The target is aminopeptidase N from Photobacterium: MTGIPLYGCRHMDHAARLLEIDGPDFDYDNFAVVAETLLQQLGMTVVEKEANADLHVWLVDFEGCRMLLKGEHYSGQMWLEGLDSEAEETMRFLAGLLGKG

The starting antibody Fv, with each chain numbered sequentially, is: VH: QVQLVQSGAEVKKPGASVKVSCKASGYTLRISDINWVRQATGQGLEWMGWILMIDGRTGYAQKFQGRVTMTRNTSISTAYMELSSLRSEDTAVYYCARGSEEEHSSFFAYWGQGTTVTVSS VL: QSVLTQPPSVSAAPGQKVTISCSGSSSNIGRFGVSWYQQLPGTAPKLLIYDNNKRPSGIPDRFSGSKSGTSATLGITGLQTGDEADYYCGTLDKSLGSGAVFGGGTKLTVL

Predicted complex (target, then binder):
Amino acid sequence: MTGIPLYGCRHMDHAARLLEIDGPDFDYDNFAVVAETLLQQLGMTVVEKEANADLHVWLVDFEGCRMLLKGEHYSGQMWLEGLDSEAEETMRFLAGLLGKG
Amino acid sequence: QVQLVQSGAEVKKPGASVKVSCKASGYTLRISDINWVRQATGQGLEWMGWILMIDGRTGYAQKFQGRVTMTRNTSISTAYMELSSLRSEDTAVYYCARGSEEEHSSFFAYWGQGTTVTVSS
Amino acid sequence: QSVLTQPPSVSAAPGQKVTISCSGSSSNIGRFGVSWYQQLPGTAPKLLIYDNNKRPSGIPDRFSGSKSGTSATLGITGLQTGDEADYYCGTLDKSLGSGAVFGGGTKLTVL
Repeated sequence: MTGIPLYGCRHMDHAARLLEIDGPDFDYDNFAVVAETLLQQLGMTVVEKEANADLHVWLVDFEGCRMLLKGEHYSGQMWLEGLDSEAEETMRFLAGLLGKG
Repeated sequence: QVQLVQSGAEVKKPGASVKVSCKASGYTLRISDINWVRQATGQGLEWMGWILMIDGRTGYAQKFQGRVTMTRNTSISTAYMELSSLRSEDTAVYYCARGSEEEHSSFFAYWGQGTTVTVSS
Repeated sequence: QSVLTQPPSVSAAPGQKVTISCSGSSSNIGRFGVSWYQQLPGTAPKLLIYDNNKRPSGIPDRFSGSKSGTSATLGITGLQTGDEADYYCGTLDKSLGSGAVFGGGTKLTVL
């Protein structure tokens, strides 16, 4: 897979609506490249972007379902969070689409 | 234009808690974070932590871990910072602050007017 | 004890230039963008410079910023009496876990 990053589901916590993602390493400056590539592969779009002392936080959308994509630039961890119970089915679908990393 | 309006001054005794509010207005983005920064009289700025308004997640400076609690009420666009077990050295002006809508970086473009908290024995 | 070190004070006459330094380390200034804040007496801080050298809208170009290695510098030219204030640098710091940090502040006096 030269030139195309591999993304996978590291862990899905259904009760917390949290989908941990394995992917390329990132830092504060290059999170956008890694995140945009992931979202393109998942068929998701970006609604809003923010960053703070610890996190990049993007409001993202999959077919009308809004979620948060987060990257902790200190540790390099990345995950999706569902905003409410309506996201649970979509997140289960996305976890399956990513597969086990 | 983004505005951050804070609650009024507080006088507390040592050992009490204080809760400061910060109401955000003039902003239409649903995802935003509010940071809290304090400044003792004649001293510098000290970052305390952030709260993400959309989901209520927080990140606290290590110095305040265990004494600070940040919360929010999204229906009125208001963030709260509560500091417990107050000591005289907690006497300070407490500011809320946030980044720019157009720049996605960890700097503080907008600041509240400040809330003076006095802890007197 | 600020993680970022600034001189406590600087002074110059109206019309002159001053610089204010901010010394850090590879865990902060060496990794992350630096911001600068002006605090006039009795007021909240105001953003002057972000991402090392960028100015927000409304900040005149006589304010400038730069970074080299683990040090940052705020430059102010054409000093005015209204520039008399405290100035703080700010950035992120990886060595303290997560978090934002500020310099100890520099008092600018315009004589």

All structures and outcomes here come from computational predictions of the binding interface, not from measurements.

The first variant has two heavy-chain mutations, G to H at position 59 and H to E at position 104. G59 grazes target D54, while H104 rests on target K49 and hydrogen-bonds to its backbone. We'd expect binding to be far weaker than for the starting design, which remains the baseline. The variant cannot be placed reliably on the target. Histidine may not fit where glycine sat, but the two effects cannot be separated.

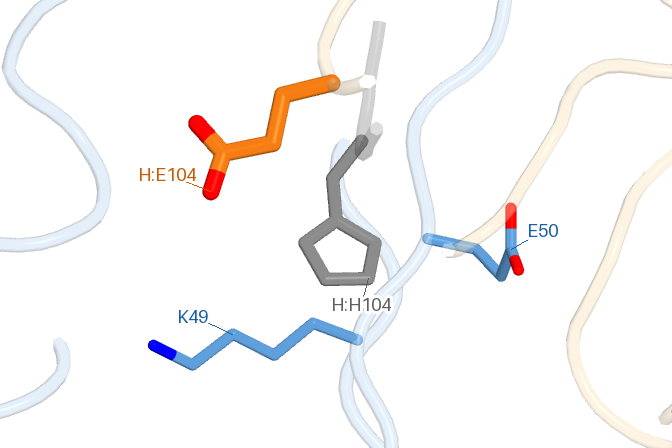
Heavy-chain H to E at position 104, overlaid on the baseline pose, with the old side chain gray, the new one orange, and target K49 and E50 blue. Dashes in these pictures mark polar contacts in a single prediction; some don't hold up in repeat predictions, and the text doesn't count them.

Next, heavy-chain R to Y at position 57 accompanies light-chain K to Y at position 94. R57 forms a salt bridge with target E81 but lies near the like-charged target K70; K94 touches target Y74. Predicted recognition of the target is intact, and the baseline stays. Heavy-chain Y57 packs against target L55 and W79, light-chain Y94 keeps the Y74 contact, and heavy-chain S106 loses a backbone hydrogen bond to target Y28. Gains and losses plausibly cancel.

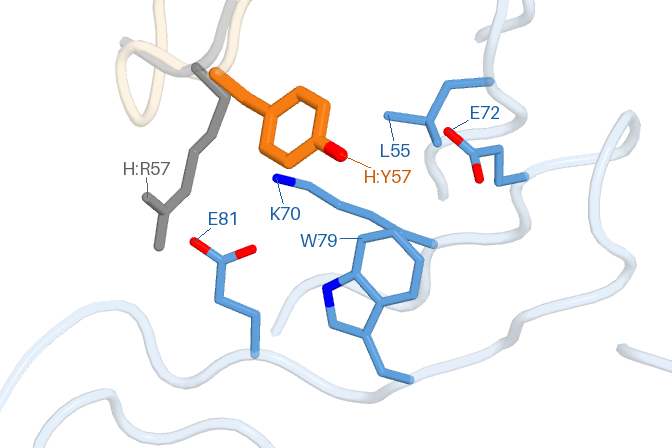
Heavy-chain R to Y at position 57, with target L55, K70, W79 and E81.

Heavy-chain L to W at position 52 enlarges a side chain that sits against target V57. Predicted affinity falls sharply relative to the baseline, and the mutation is dropped. No dependable binding arrangement emerges, suggesting that the space beside V57 is too small for tryptophan.

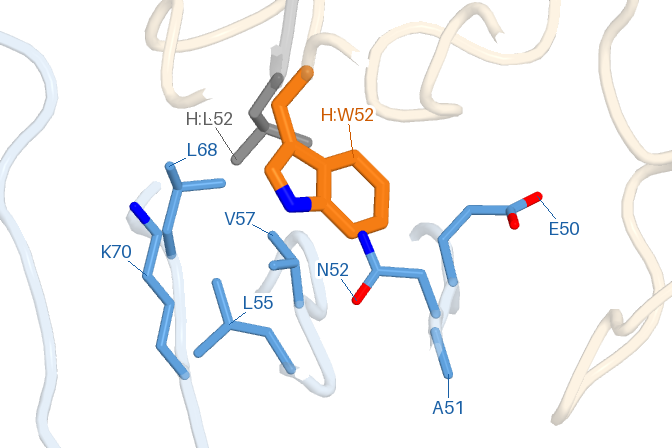
Heavy-chain L to W at position 52, with target L55, V57 and L68.

Heavy-chain R to I at position 30 replaces an arginine that makes a backbone hydrogen bond to target E48 and sits near target R66. The mutation produces tighter predicted binding and enters the baseline. I30 keeps the hydrogen bond and adds packing against target E48 and L59. The likely benefit is that a repulsion between positive charges gives way to nonpolar contact.

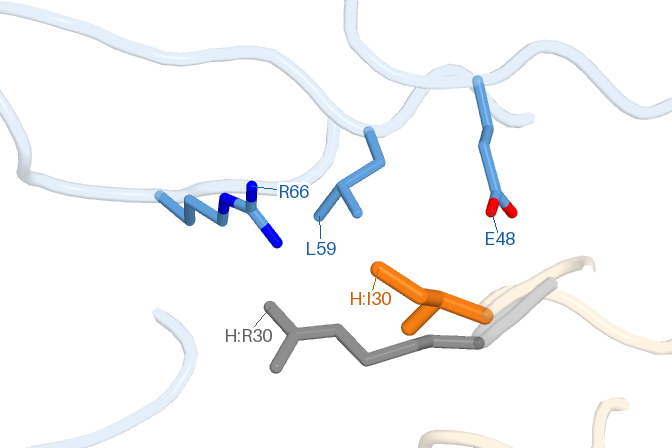
Heavy-chain R to I at position 30, with target E48, L59 and R66.

Light-chain R to K at position 31 alters a residue that only brushes target D27 and D29. This variant is predicted to bind about as tightly as the baseline and is not kept. K31 retains a faint contact with target D29, so the swap probably changes little at this peripheral site.

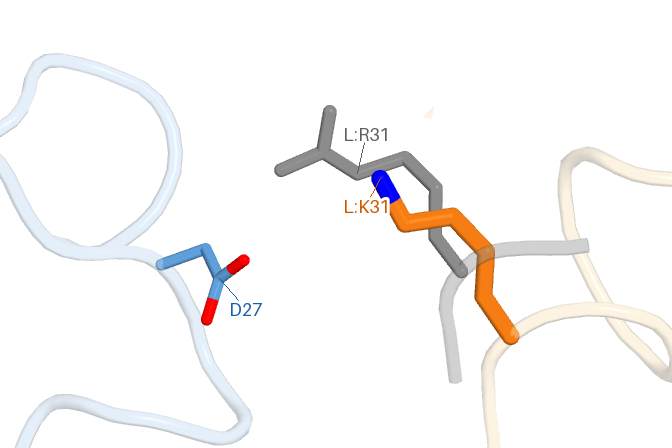
Light-chain R to K at position 31, with target D27.

Two heavy-chain mutations follow, L to F at position 52 and D to L at position 55. L52 contacts target V57, and D55 pairs with target K70 while lying near the acidic target E81. With both included, the binder is expected to underperform the baseline badly, so neither is retained. The complex has no trustworthy modelled structure. Crowding at position 52, loss of the salt bridge, or both could be responsible.

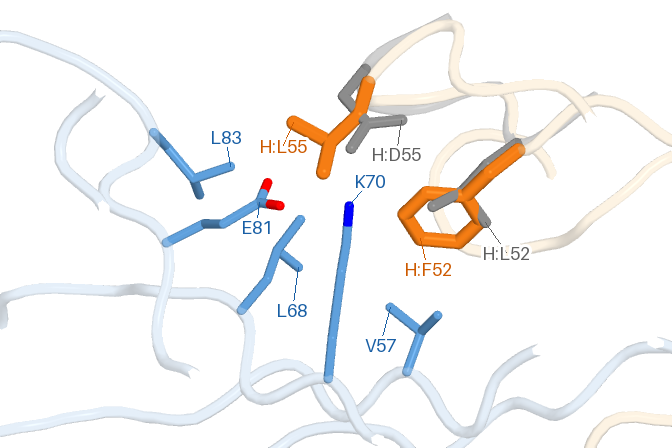
Heavy-chain L to F at position 52 and D to L at position 55, overlaid on the baseline pose, with target V57, K70 and E81.

Light-chain G to M at position 99 adds a side chain where glycine skims target A53 and D54. We'd expect much weaker binding than the baseline's, and the glycine stays. The prediction fails to settle on a binding position, perhaps because methionine obstructs the approach of this target loop.

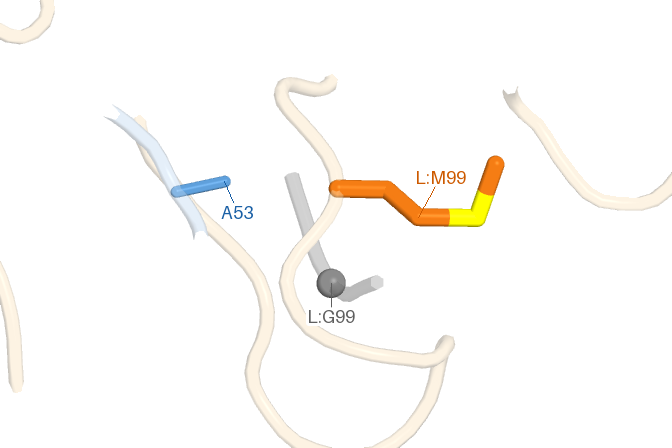
Light-chain G to M at position 99, with target A53.

Heavy-chain L to K at position 29 puts a charge where leucine leans on target E48. Predicted recognition is better, and this variant becomes the baseline. K29 still contacts E48, and it adds a hydrogen bond to the backbone of target K49 and a salt bridge with target E50. Elsewhere, light-chain F32 gains contact with target H73, while heavy-chain I30 and I31 lose some packing. Lysine seems to suit this acidic strand because its hydrocarbon stem can pack while its charged tip bonds.

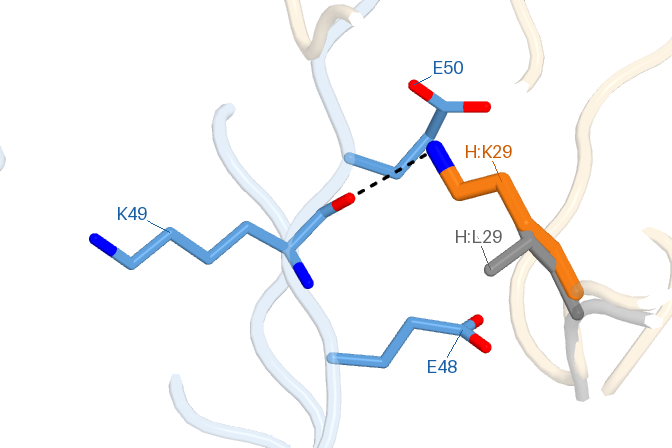
Heavy-chain L to K at position 29, with target E48, K49 and E50.

Light-chain G to Y at position 97 replaces a glycine in marginal contact with target D54 and Y74. Computed affinity roughly matches the baseline, which is unchanged. The tyrosine finds no lasting partner on the target, so its bulk presumably lies outside the interface.

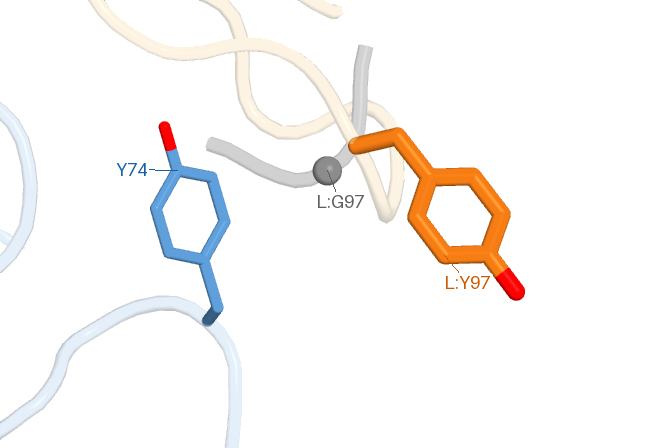
Light-chain G to Y at position 97, with target Y74.

Heavy-chain D to A at position 33 comes with heavy-chain H to Q at position 104. D33 sits near the like-charged target E50, and H104 lies against target K49. The pair produces weaker predicted binding and is set aside. A33 makes a backbone hydrogen bond to E50, while Q104 leaves K49 and only grazes target Y28 and H56. Heavy-chain I30 and F107 gain packing, and light-chain F32 loses target H73. These mixed changes do not clearly explain the decline.

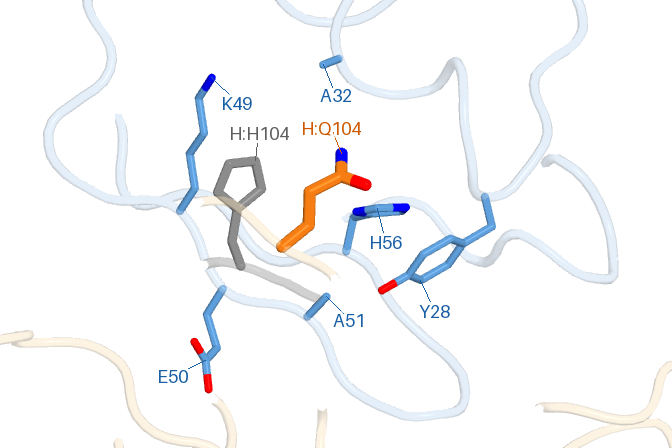
Heavy-chain H to Q at position 104, with target Y28, K49 and H56.

Heavy-chain S to N at position 32 changes a residue that scarcely reaches target E50. By prediction, the variant may well bind as tightly as the baseline, which stands. N32 makes the same slight contact, suggesting that neither side chain contributes much.

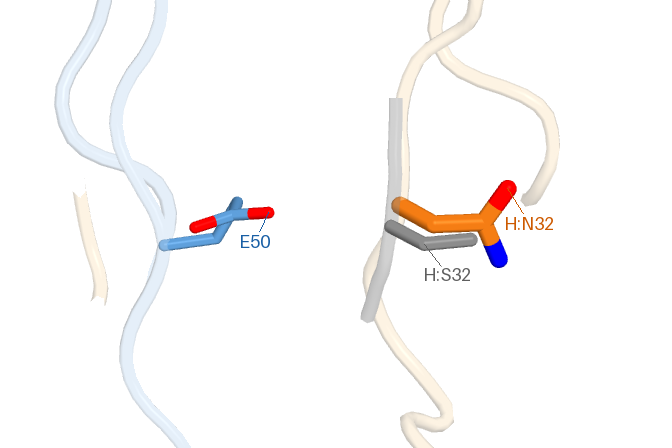
Heavy-chain S to N at position 32, with target E50.

Heavy-chain H to D at position 104 exchanges the ring resting on target K49 for a short acid. With it included, the binder is expected to track the baseline closely, and histidine is kept. D104 has only glancing contact with target K49, E50 and A51, so the histidine's packing appears dispensable.

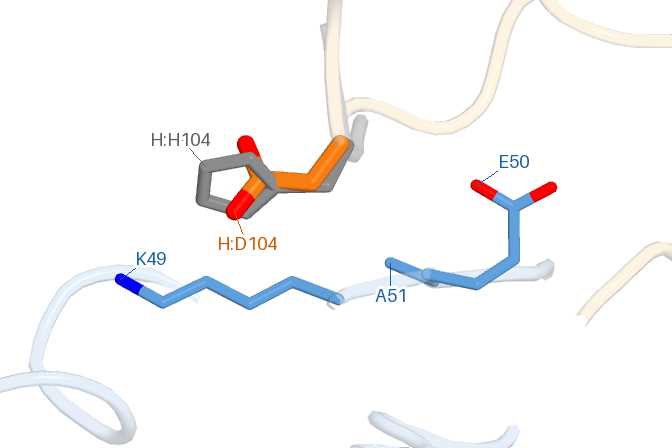
Heavy-chain H to D at position 104, with target K49, E50 and A51.

Heavy-chain I to K at position 31 alters a residue that nestles against target E50, V57 and L59 and makes a backbone hydrogen bond to target E48. We'd expect binding far weaker than the baseline's, so isoleucine stays. No reliable complex is predicted. A likely cause is the cost of burying a charge against valine and leucine.

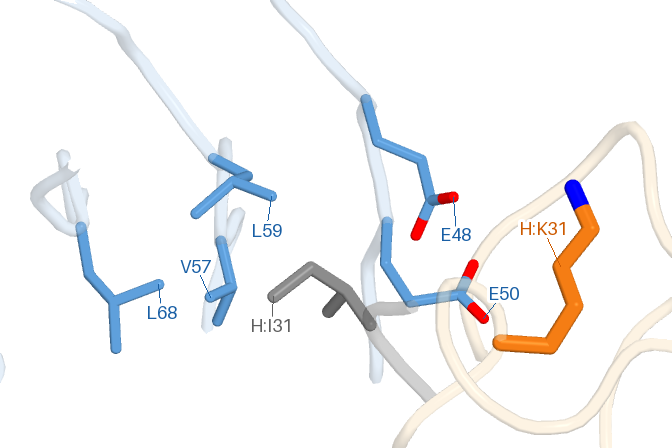
Heavy-chain I to K at position 31, overlaid on the baseline pose, with target E48, E50, V57 and L59.

Heavy-chain I to T at position 54 shrinks a side chain touching target L68 and L83. Modelled recognition is intact, and the baseline holds. T54 hardly reaches either leucine, but heavy-chain I31 picks up target W58 and L68, which may compensate.

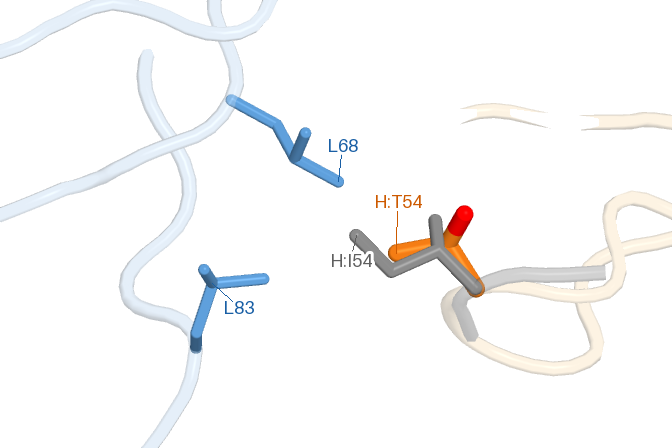
Heavy-chain I to T at position 54, with target L68 and L83.

Another heavy-chain pair combines D to S at position 33 with W to Y at position 50. D33 lies near target E50; W50 covers target N52, D54 and L55 and hydrogen-bonds to D54. Predicted affinity increases, and both mutations join the baseline. S33 makes a backbone hydrogen bond to target E50 and another hydrogen bond to target N52. Y50 keeps the D54 bond and trades target L55 for A53, while light-chain F32 loses target H73. Replacing a repulsion with hydrogen bonds could explain the gain, though this variant alone cannot assign credit.

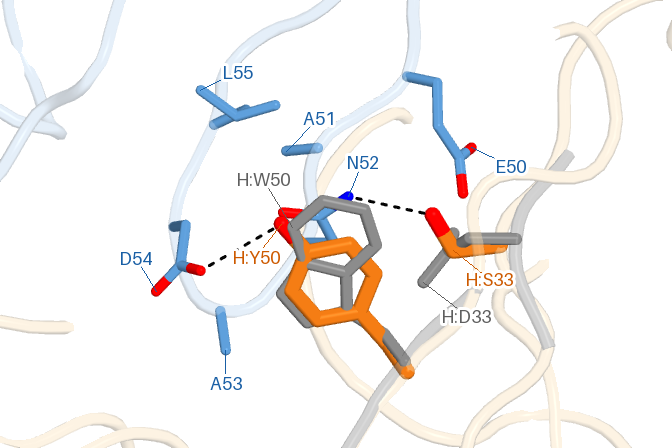
Heavy-chain D to S at position 33 and W to Y at position 50, with target E50, N52, A53 and D54.

Heavy-chain Y to W at position 50 restores tryptophan where tyrosine contacts target N52, A53 and D54. This produces essentially unaltered predicted binding, so Y50 remains. W50 regains target L55 in place of A53 and still bonds to D54. Since either ring serves, the preceding gain probably comes from heavy-chain S33.

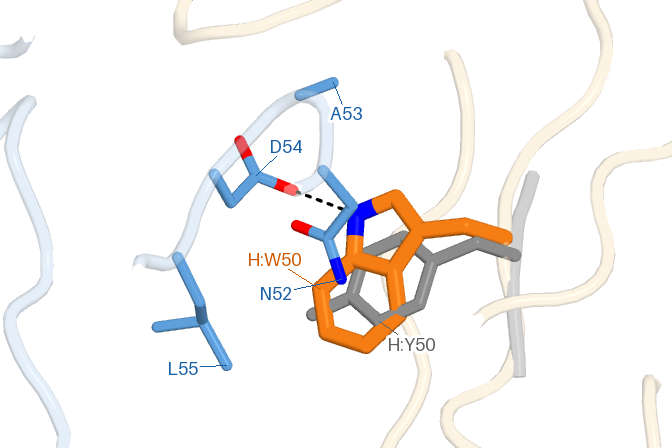
Heavy-chain Y to W at position 50, with target N52, A53, D54 and L55.

Heavy-chain H to R at position 104 replaces a histidine now lying against target K49 and E50. The variant is computed to bind about as tightly as the baseline and is not adopted. R104 forms a salt bridge with target D29 and heavy-chain E103 meets target K49, but heavy-chain S106 loses its contacts with target Y28 and N52. Those losses may offset the new bridge.

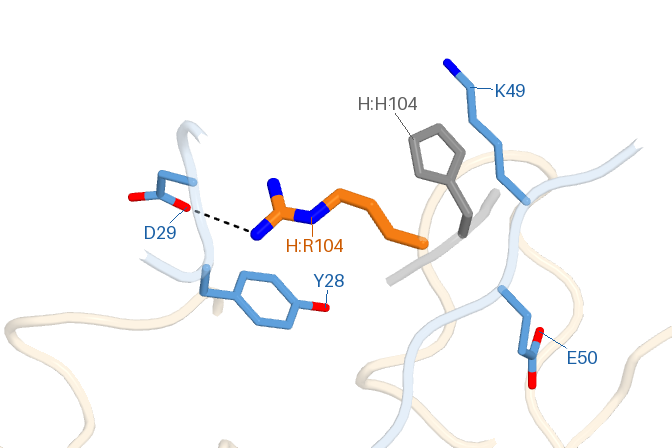
Heavy-chain H to R at position 104, with target Y28, D29, K49 and E50.

The best design overall carries four heavy-chain mutations: L to K at position 29, R to I at position 30, D to S at position 33 and W to Y at position 50. It is predicted to bind far better than the start, and its sequence is: VH: QVQLVQSGAEVKKPGASVKVSCKASGYTKIISSINWVRQATGQGLEWMGYILMIDGRTGYAQKFQGRVTMTRNTSISTAYMELSSLRSEDTAVYYCARGSEEEHSSFFAYWGQGTTVTVSS VL: QSVLTQPPSVSAAPGQKVTISCSGSSSNIGRFGVSWYQQLPGTAPKLLIYDNNKRPSGIPDRFSGSKSGTSATLGITGLQTGDEADYYCGTLDKSLGSGAVFGGGTKLTVL

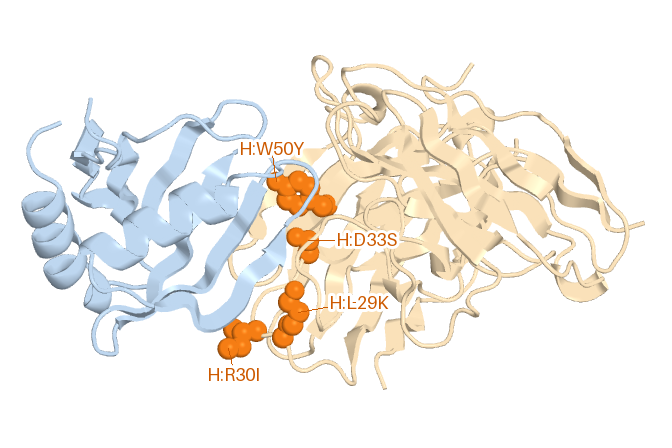
The whole final complex, with the target pale blue, the binder pale orange and the side chains that differ from the start as orange spheres.

The predictions favor a binder whose first heavy-chain loop complements the target strand from E48 to E50. That means lysine at position 29 to pair with E50, nonpolar isoleucines at 30 and 31 against the surface around target V57 and L59, and a small hydrogen-bonding serine at 33. In the second heavy-chain loop, they favor tyrosine or tryptophan at 50 to bond with target D54, and leucine at 52 against target V57. Keeping heavy-chain D55 opposite target K70 looks prudent, although its contribution is never isolated.

Heavy-chain positions 32, 54, 57 and 104 and light-chain positions 31, 94 and 97 each tolerate at least one replacement without predicted benefit. The predictions disfavor like charges facing target R66 or E50 from heavy-chain positions 30 and 33, lysine at heavy-chain 31, and added bulk at heavy-chain 52, light-chain 99 and possibly heavy-chain 59.